The target is the ovomucoid-like protein of Galleriinae.

Target sequence: MDYKVLFLLALSVTCLSADETASSTCACPKIYAPVCASNGETYNSPCEFRCHAEEINLETGATIYIIRNGRCERE

Starting nanobody, numbered sequentially along the chain: QVQLVESGGGLVQAGGSLRLSCAASGSTVSDNQVGWYRQAPGKQRELVAAILIRGRTNYADSVKGRFTISRDNAKNTVYLQMNSLKPGDTAVYYCNLFEFSDTSASEYWGQGTQVTVSS

In silico complex, binder last:
């Protein structure tokens, strides 16, 4: 049984529910509202920034923050 | 309409303390990212401290151990406690708020408050 195939199928169902207290998964709307973060990365939305910021803090202890709306490379 | 009003700046001798306040209206400090930035003459604006929605904080290396960011949700106000001030802390200090939704982030700034640290 391929773990990646099983995980993708389960993730598809989870994405349809799109919410809440899921332990380490982020359900973010598919929208493009980019923000530039202090780690130099552009995130496609504030939701995606918040999700990745939590992962970074768990893995490294670092806290990243939004430095401005839009992409890190100016429009 | 979101407004941020800074206060608490002034002239202080090196080694002294000040507490800056940022009173927000039209948005909440508990649900958003709020930060303090500073800009000295001829320099780029730099982050001093930020407090995030879950209360996690980030500090510039130059102020760690001396400055503390905090918030009072009942007063909708964010504070910057500045201790052991140095002449190099002289700058205009700006309050900044990012208001988040799933679909946007809006950026707001106060007008700034001057902090001058004399030798």

All structures and binding outcomes here are computed predictions, not measurements.

The first mutant changes binder aspartate 102 to serine in CDR3. The aspartate only grazes target Pro29, Ile31, Ser45 and Pro46. Predicted binding is unchanged relative to the parent sequence, the best design so far, which is replaced only when a mutant improves on it. Ser102 makes no steady contact, suggesting that those glancing contacts contribute little.

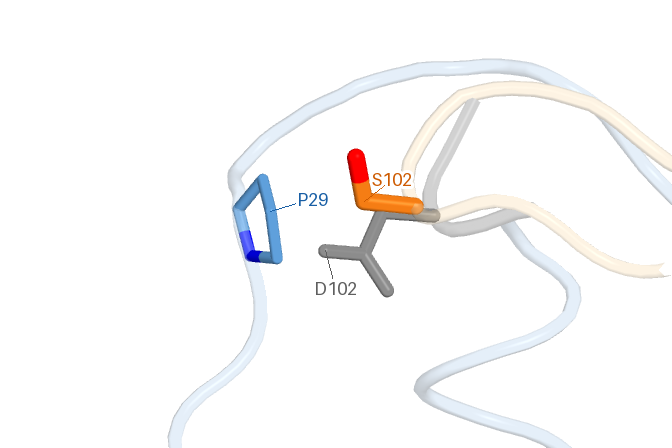
Aspartate 102 to serine near target Pro29, with the old side chain gray, the new one orange and the target blue. These views use one predicted model apiece and draw its polar contacts as dashes; the text counts only contacts that most of the models share.

Three CDR3 mutations come together: phenylalanine 98 to isoleucine, phenylalanine 100 to methionine and alanine 105 to glutamine. Phe98 rests on target Ile66, Ile67 and Arg68, Phe100 on Pro46 and Ile66, and the Ala105 backbone hydrogen-bonds to Asn69. For binding, the combination is predicted to be detrimental. No reliable pose emerges, so the cause cannot be assigned.

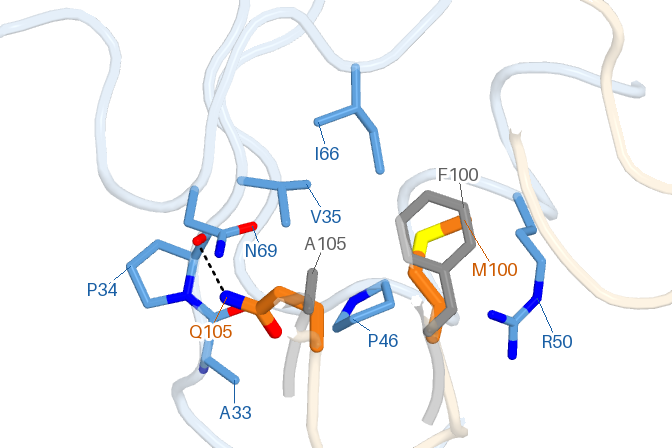
Alanine 105 to glutamine and phenylalanine 100 to methionine, with target Pro46, Arg50, Ile66 and Asn69.

Serine 106 to alanine alters a CDR3 residue that brushes target Asn69. The mutant is expected to bind about as strongly as the parent sequence. Ala106 keeps that marginal contact, so the hydroxyl appears dispensable.

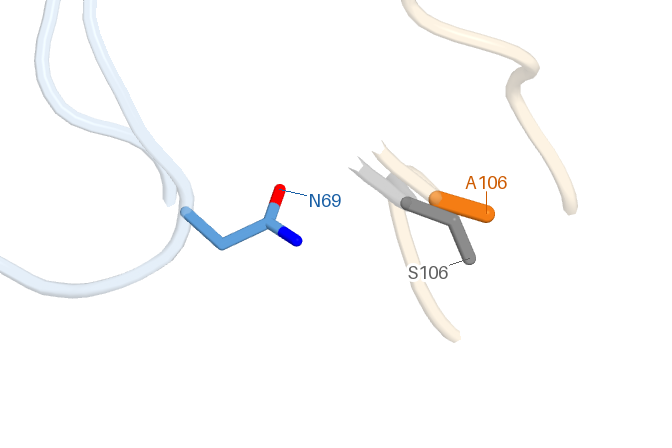
Serine 106 to alanine beside target Asn69.

In CDR2, arginine 56 to serine replaces a residue that forms a salt bridge with target Glu54 and both hydrogen-bonds to and lies against Asn57. The modelled grip neither tightens nor loosens. Ser56 meets target Thr63 and binder Ala50 meets Tyr65, while binder Phe100 leaves Pro46. The new packing may offset the losses.

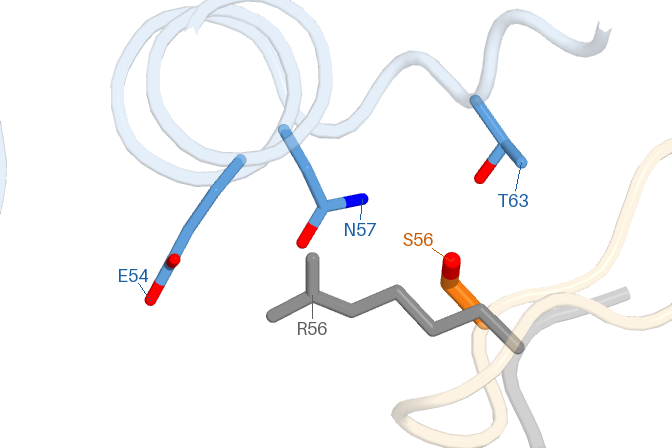
Arginine 56 to serine with target Glu54, Asn57 and Thr63.

The binder is next altered by arginine 54 to glutamate, threonine 57 to aspartate and serine 106 to arginine. Arg54 forms a salt bridge with target Glu54, while Thr57 and Ser106 skim target Thr63 and Asn69, respectively. The predicted grip is loosened, and the pose is uncertain. Repulsion from target Glu54 is plausible, although no mutation is isolated.

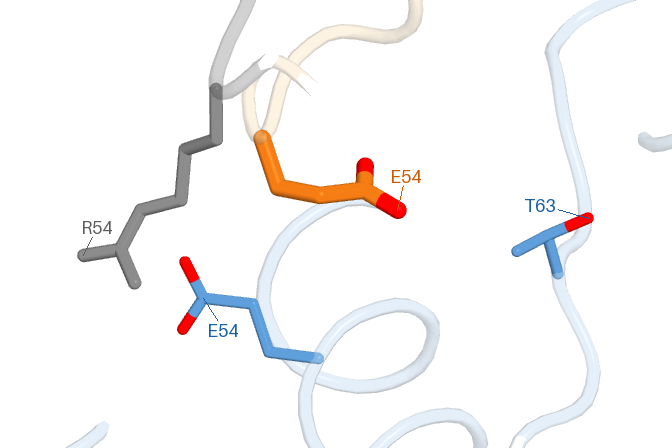
Binder arginine 54 to glutamate with target Glu54 and Thr63.

Glutamine 33 to phenylalanine, in CDR1, accompanies phenylalanine 98 to glutamine and serine 106 to glycine. Gln33 lies against target Tyr65 and Ile66 and hydrogen-bonds to the Ile66 backbone; the other two sit farther along that strand. Computed binding is weakened relative to the parent sequence. There is no dependable pose, but a phenylalanine side chain cannot supply glutamine's hydrogen bond, which may contribute.

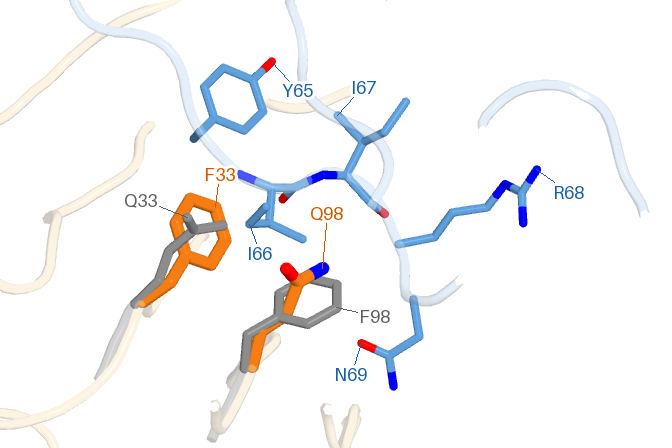
Phenylalanine 98 to glutamine and glutamine 33 to phenylalanine, overlaid on the parent pose, with target Tyr65 through Asn69.

Another mutant combines alanine 50 to glycine, phenylalanine 98 to leucine and serine 106 to glutamine. Ala50 and Ser106 lightly touch target Tyr65 and Asn69, respectively, while Phe98 covers Ile66 through Arg68. The predicted effect on binding is detrimental. The complex cannot be modelled reliably, leaving reduced packing at position 98 as only a possible cause.

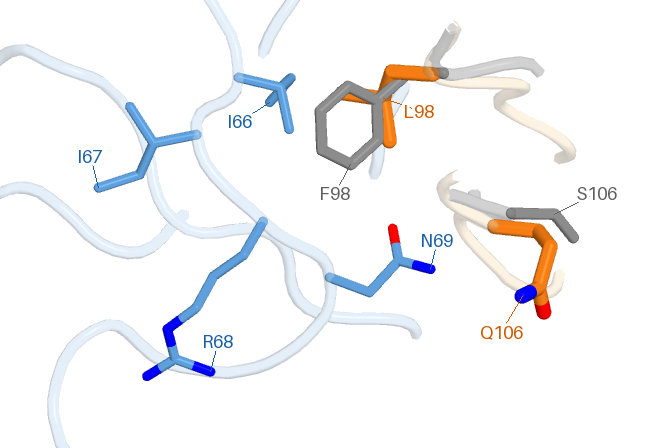
Phenylalanine 98 to leucine and serine 106 to glutamine, overlaid on the parent pose, with target Ile66 through Asn69.

Threonine 57 to arginine and asparagine 58 to glycine join phenylalanine 98 to tyrosine. All three positions face the target strand, where Asn58 hydrogen-bonds to the backbone of target Thr63 and rests against Thr63 and Tyr65. This mutant is expected to bind less strongly than the parent sequence. Its placement is unresolved, and the tyrosine's effect cannot be separated from the CDR2 changes.

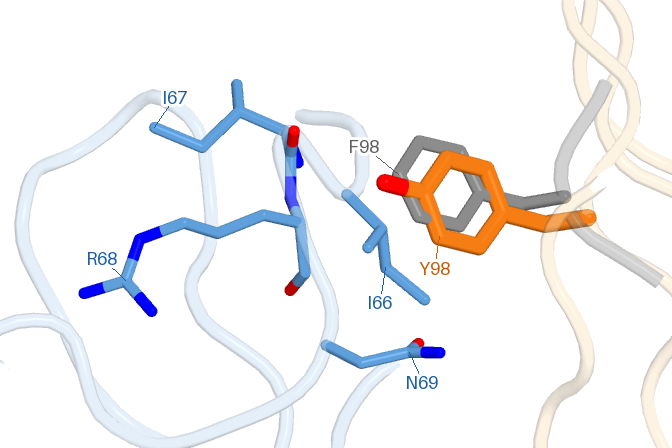
Phenylalanine 98 to tyrosine with target Ile66 through Asn69.

Alanine 105 to serine adds a hydroxyl where the binder backbone hydrogen-bonds to target Asn69. The computed grip holds steady. Ser105 keeps that bond and adds another to Asn69, while binder Asp102 and Thr103 gain packing against target Cys47 and Pro29, respectively. The extra bond may merely replace one to water.

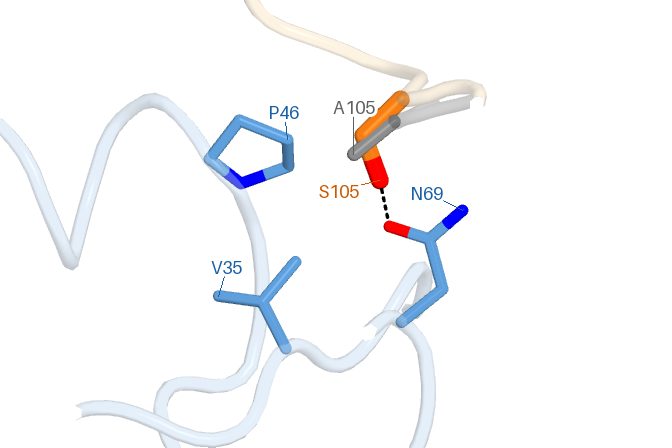
Alanine 105 to serine with target Val35, Pro46 and Asn69.

The binder then receives leucine 52 to valine, phenylalanine 98 to leucine and glutamate 107 to leucine. Leu52 contacts target Thr63, Phe98 covers Ile66 through Arg68, and Glu107 grazes Arg68 and Asn69. Together, the mutations loosen the predicted grip. No trustworthy pose results, though smaller side chains at 52 and 98 could leave gaps.

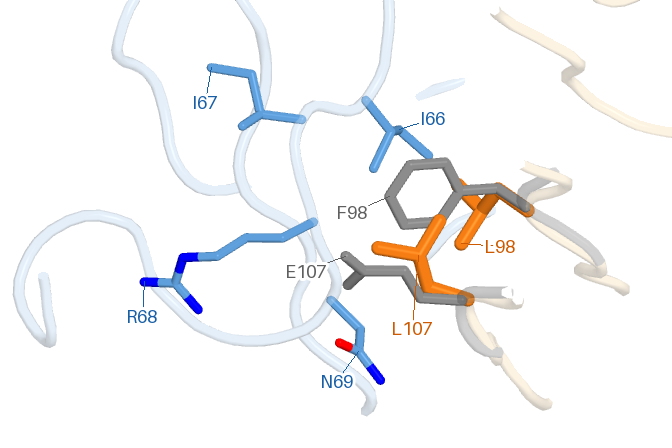
Phenylalanine 98 to leucine and glutamate 107 to leucine, with target Ile66 through Asn69.

Phenylalanine 98 to tryptophan changes the ring lying on target Ile66, Ile67 and Arg68. Predicted binding is greatly improved, and this mutant becomes the parent sequence. Trp98 covers target Ile66, Arg68 and Asn69, and the binder's Thr57 backbone gains a hydrogen bond to target Thr63. The broader indole probably buries more of the strand and may help seat CDR2.

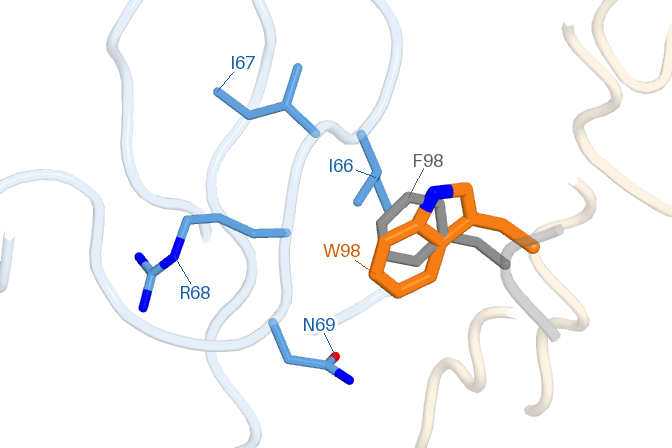
Phenylalanine 98 to tryptophan with target Ile66 through Asn69.

Arginine 56 to histidine replaces the binder residue engaging target Glu54 and Asn57. As far as modelled binding goes, the mutation is neutral. His56 loses the salt bridge, keeps the hydrogen bond and packing with Asn57, and reaches target Thr63. As with serine, this salt bridge seems replaceable.

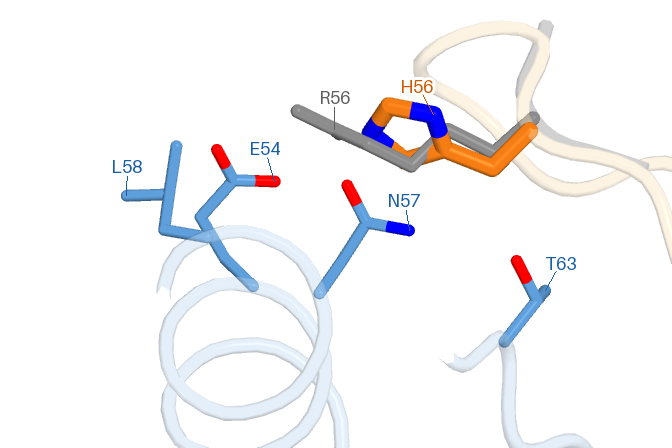
Arginine 56 to histidine with target Glu54, Asn57, Leu58 and Thr63.

Threonine 57 to histidine alters the residue whose backbone now bonds to target Thr63. The mutant is predicted to bind less strongly than the parent sequence. His57 only skims Thr63, and binder Asn58 trades its packing there and its bond to the Thr63 backbone for another hydrogen bond to that residue. Binder Gln33 loses packing against target Ile66. New contacts from binder Ile53 to target Arg50 and binder Arg56 to Thr63 apparently cannot compensate for a disturbed fit along the strand.

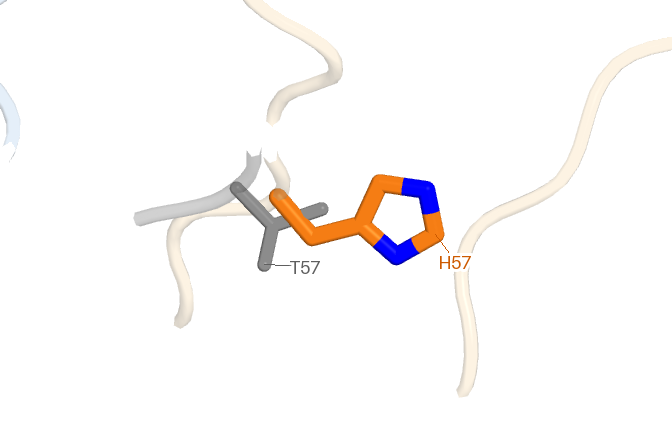
Threonine 57 to histidine, with no target residue close enough to draw.

Isoleucine 53 to tryptophan changes a CDR2 residue in faint contact with target Arg50. The modelled grip tightens markedly, and the mutation is carried forward. Trp53 lies across Phe49, Arg50 and Ala53 of the target helix and hydrogen-bonds to its Glu54. Binder Phe100 and Ala105 also gain packing against target Phe49 and Pro46, respectively. The indole likely suits this patch by offering both a broad nonpolar face and a hydrogen-bond donor.

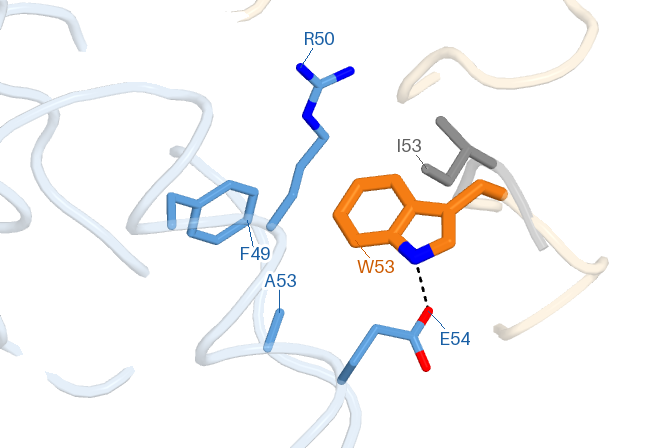
Isoleucine 53 to tryptophan with target Phe49, Arg50, Ala53 and Glu54.

The binder is altered by serine 106 to aspartate, at a position now without steady target contact. Its predicted grip stays as it was. Asp106 also finds no partner, so its charge probably faces solvent.

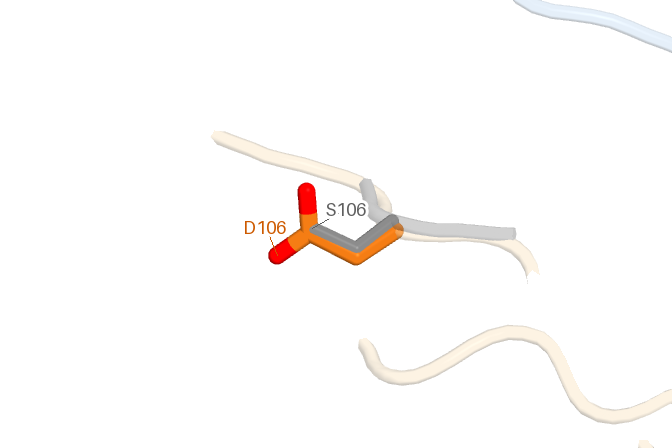
Serine 106 to aspartate, with no target residue close enough to draw.

Aspartate 102 to arginine replaces a residue that now rests against target Pro29 and Cys47, shares a backbone-to-backbone hydrogen bond with Cys47 and forms a salt bridge with Arg50. Computed binding is unchanged. Arg102 retains only the Pro29 contact, and binder Phe100 loses packing against target Arg50. The contacts do not explain this tolerance.

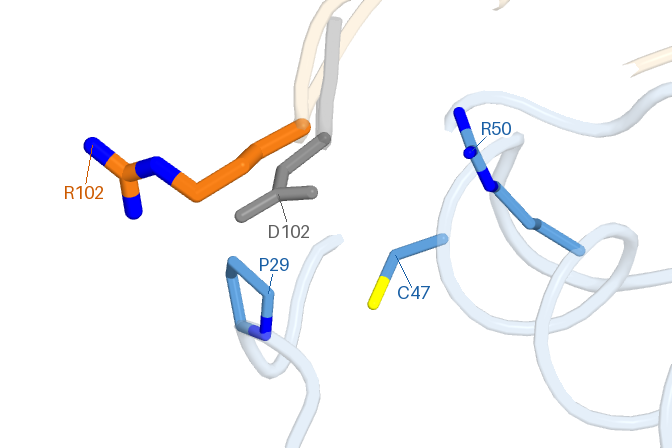
Aspartate 102 to arginine with target Pro29, Cys47 and Arg50.

Arginine 56 to leucine, phenylalanine 100 to isoleucine and serine 104 to glutamate come together. Arg56 engages target Glu54 and Asn57, Phe100 contacts Phe49, Arg50 and Ile66, and Ser104 brushes Pro46. The set is predicted to be beneficial for binding and enters the parent sequence. Leu56 rests on target Asn57, Ile100 contacts Arg50 and Ile66, and Glu104 still only brushes Pro46; binder Leu52 loses packing against target Tyr65. A new hydrogen bond from the Ile100 backbone to Arg50 may help, but no single mutation can be credited.

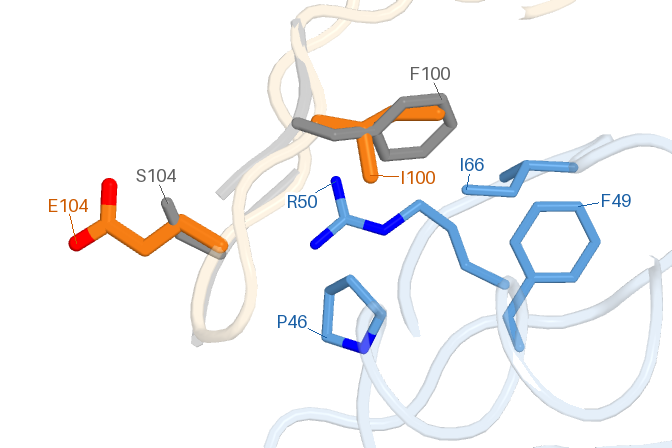
Phenylalanine 100 to isoleucine and serine 104 to glutamate, with target Pro46, Phe49, Arg50 and Ile66.

Aspartate 102 to serine recurs, with the aspartate now engaging target Pro29, Cys47 and Arg50. The mutant is expected to bind about as strongly as the parent sequence. Ser102 keeps the Pro29 packing and Cys47 backbone bond, but the salt bridge, the Cys47 packing and binder Ile100's bond to Arg50 disappear. As with arginine, a negative charge here appears unnecessary.

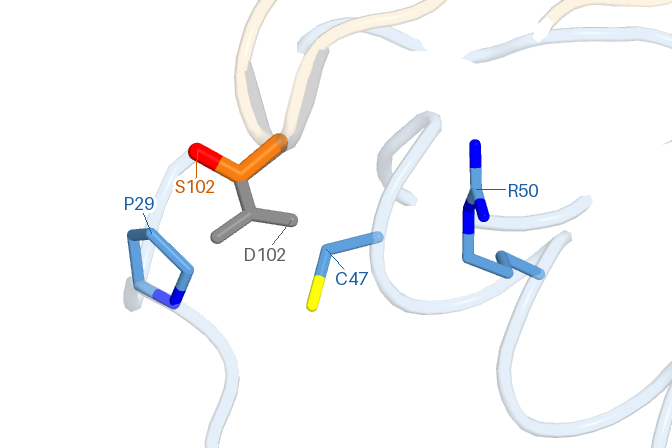
Aspartate 102 to serine with target Pro29, Cys47 and Arg50.

The best design overall carries Trp53, Leu56, Trp98, Ile100 and Glu104. Its interface is confidently modelled, and it is predicted to bind far better than the starting nanobody.

Final sequence: QVQLVESGGGLVQAGGSLRLSCAASGSTVSDNQVGWYRQAPGKQRELVAAILWRGLTNYADSVKGRFTISRDNAKNTVYLQMNSLKPGDTAVYYCNLWEISDTEASEYWGQGTQVTVSS

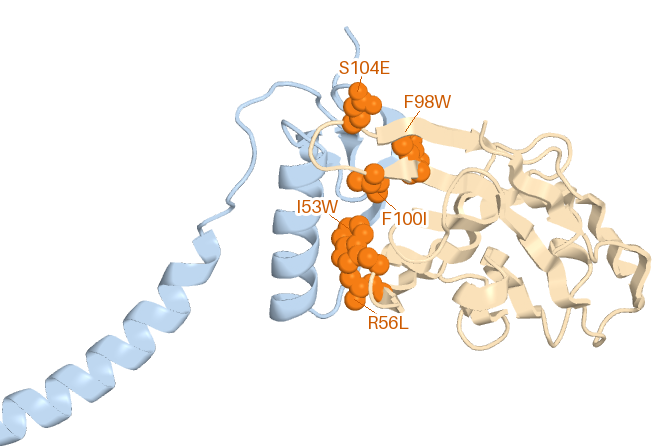
The final complex, with the target pale blue, the binder pale orange and side chains that differ from the start as orange spheres.

The predictions favor a binder that covers both the target's strand, from Thr63 to Asn69, and its helix around Phe49 to Glu54. Tryptophan gives the largest gains, at binder position 98 on the strand and 53 on the helix. Binder Gln33, Thr57, Asn58 and Ala105 supply side-chain or backbone hydrogen bonds along the strand, Leu47, Leu52 and Ile100 add nonpolar packing, and Arg54 pairs with target Glu54. Binder positions 56, 102 and 106 accept varied side chains, and the salt bridges at 56 and 102 appear optional. The predictions argue against histidine at 57. Less certainly, because these changes occur only in combinations, they also disfavor side chains smaller than tryptophan or phenylalanine at 98, acidic residues at 54 and 57, and removal of the hydrogen-bonding side chains at 33 and 58.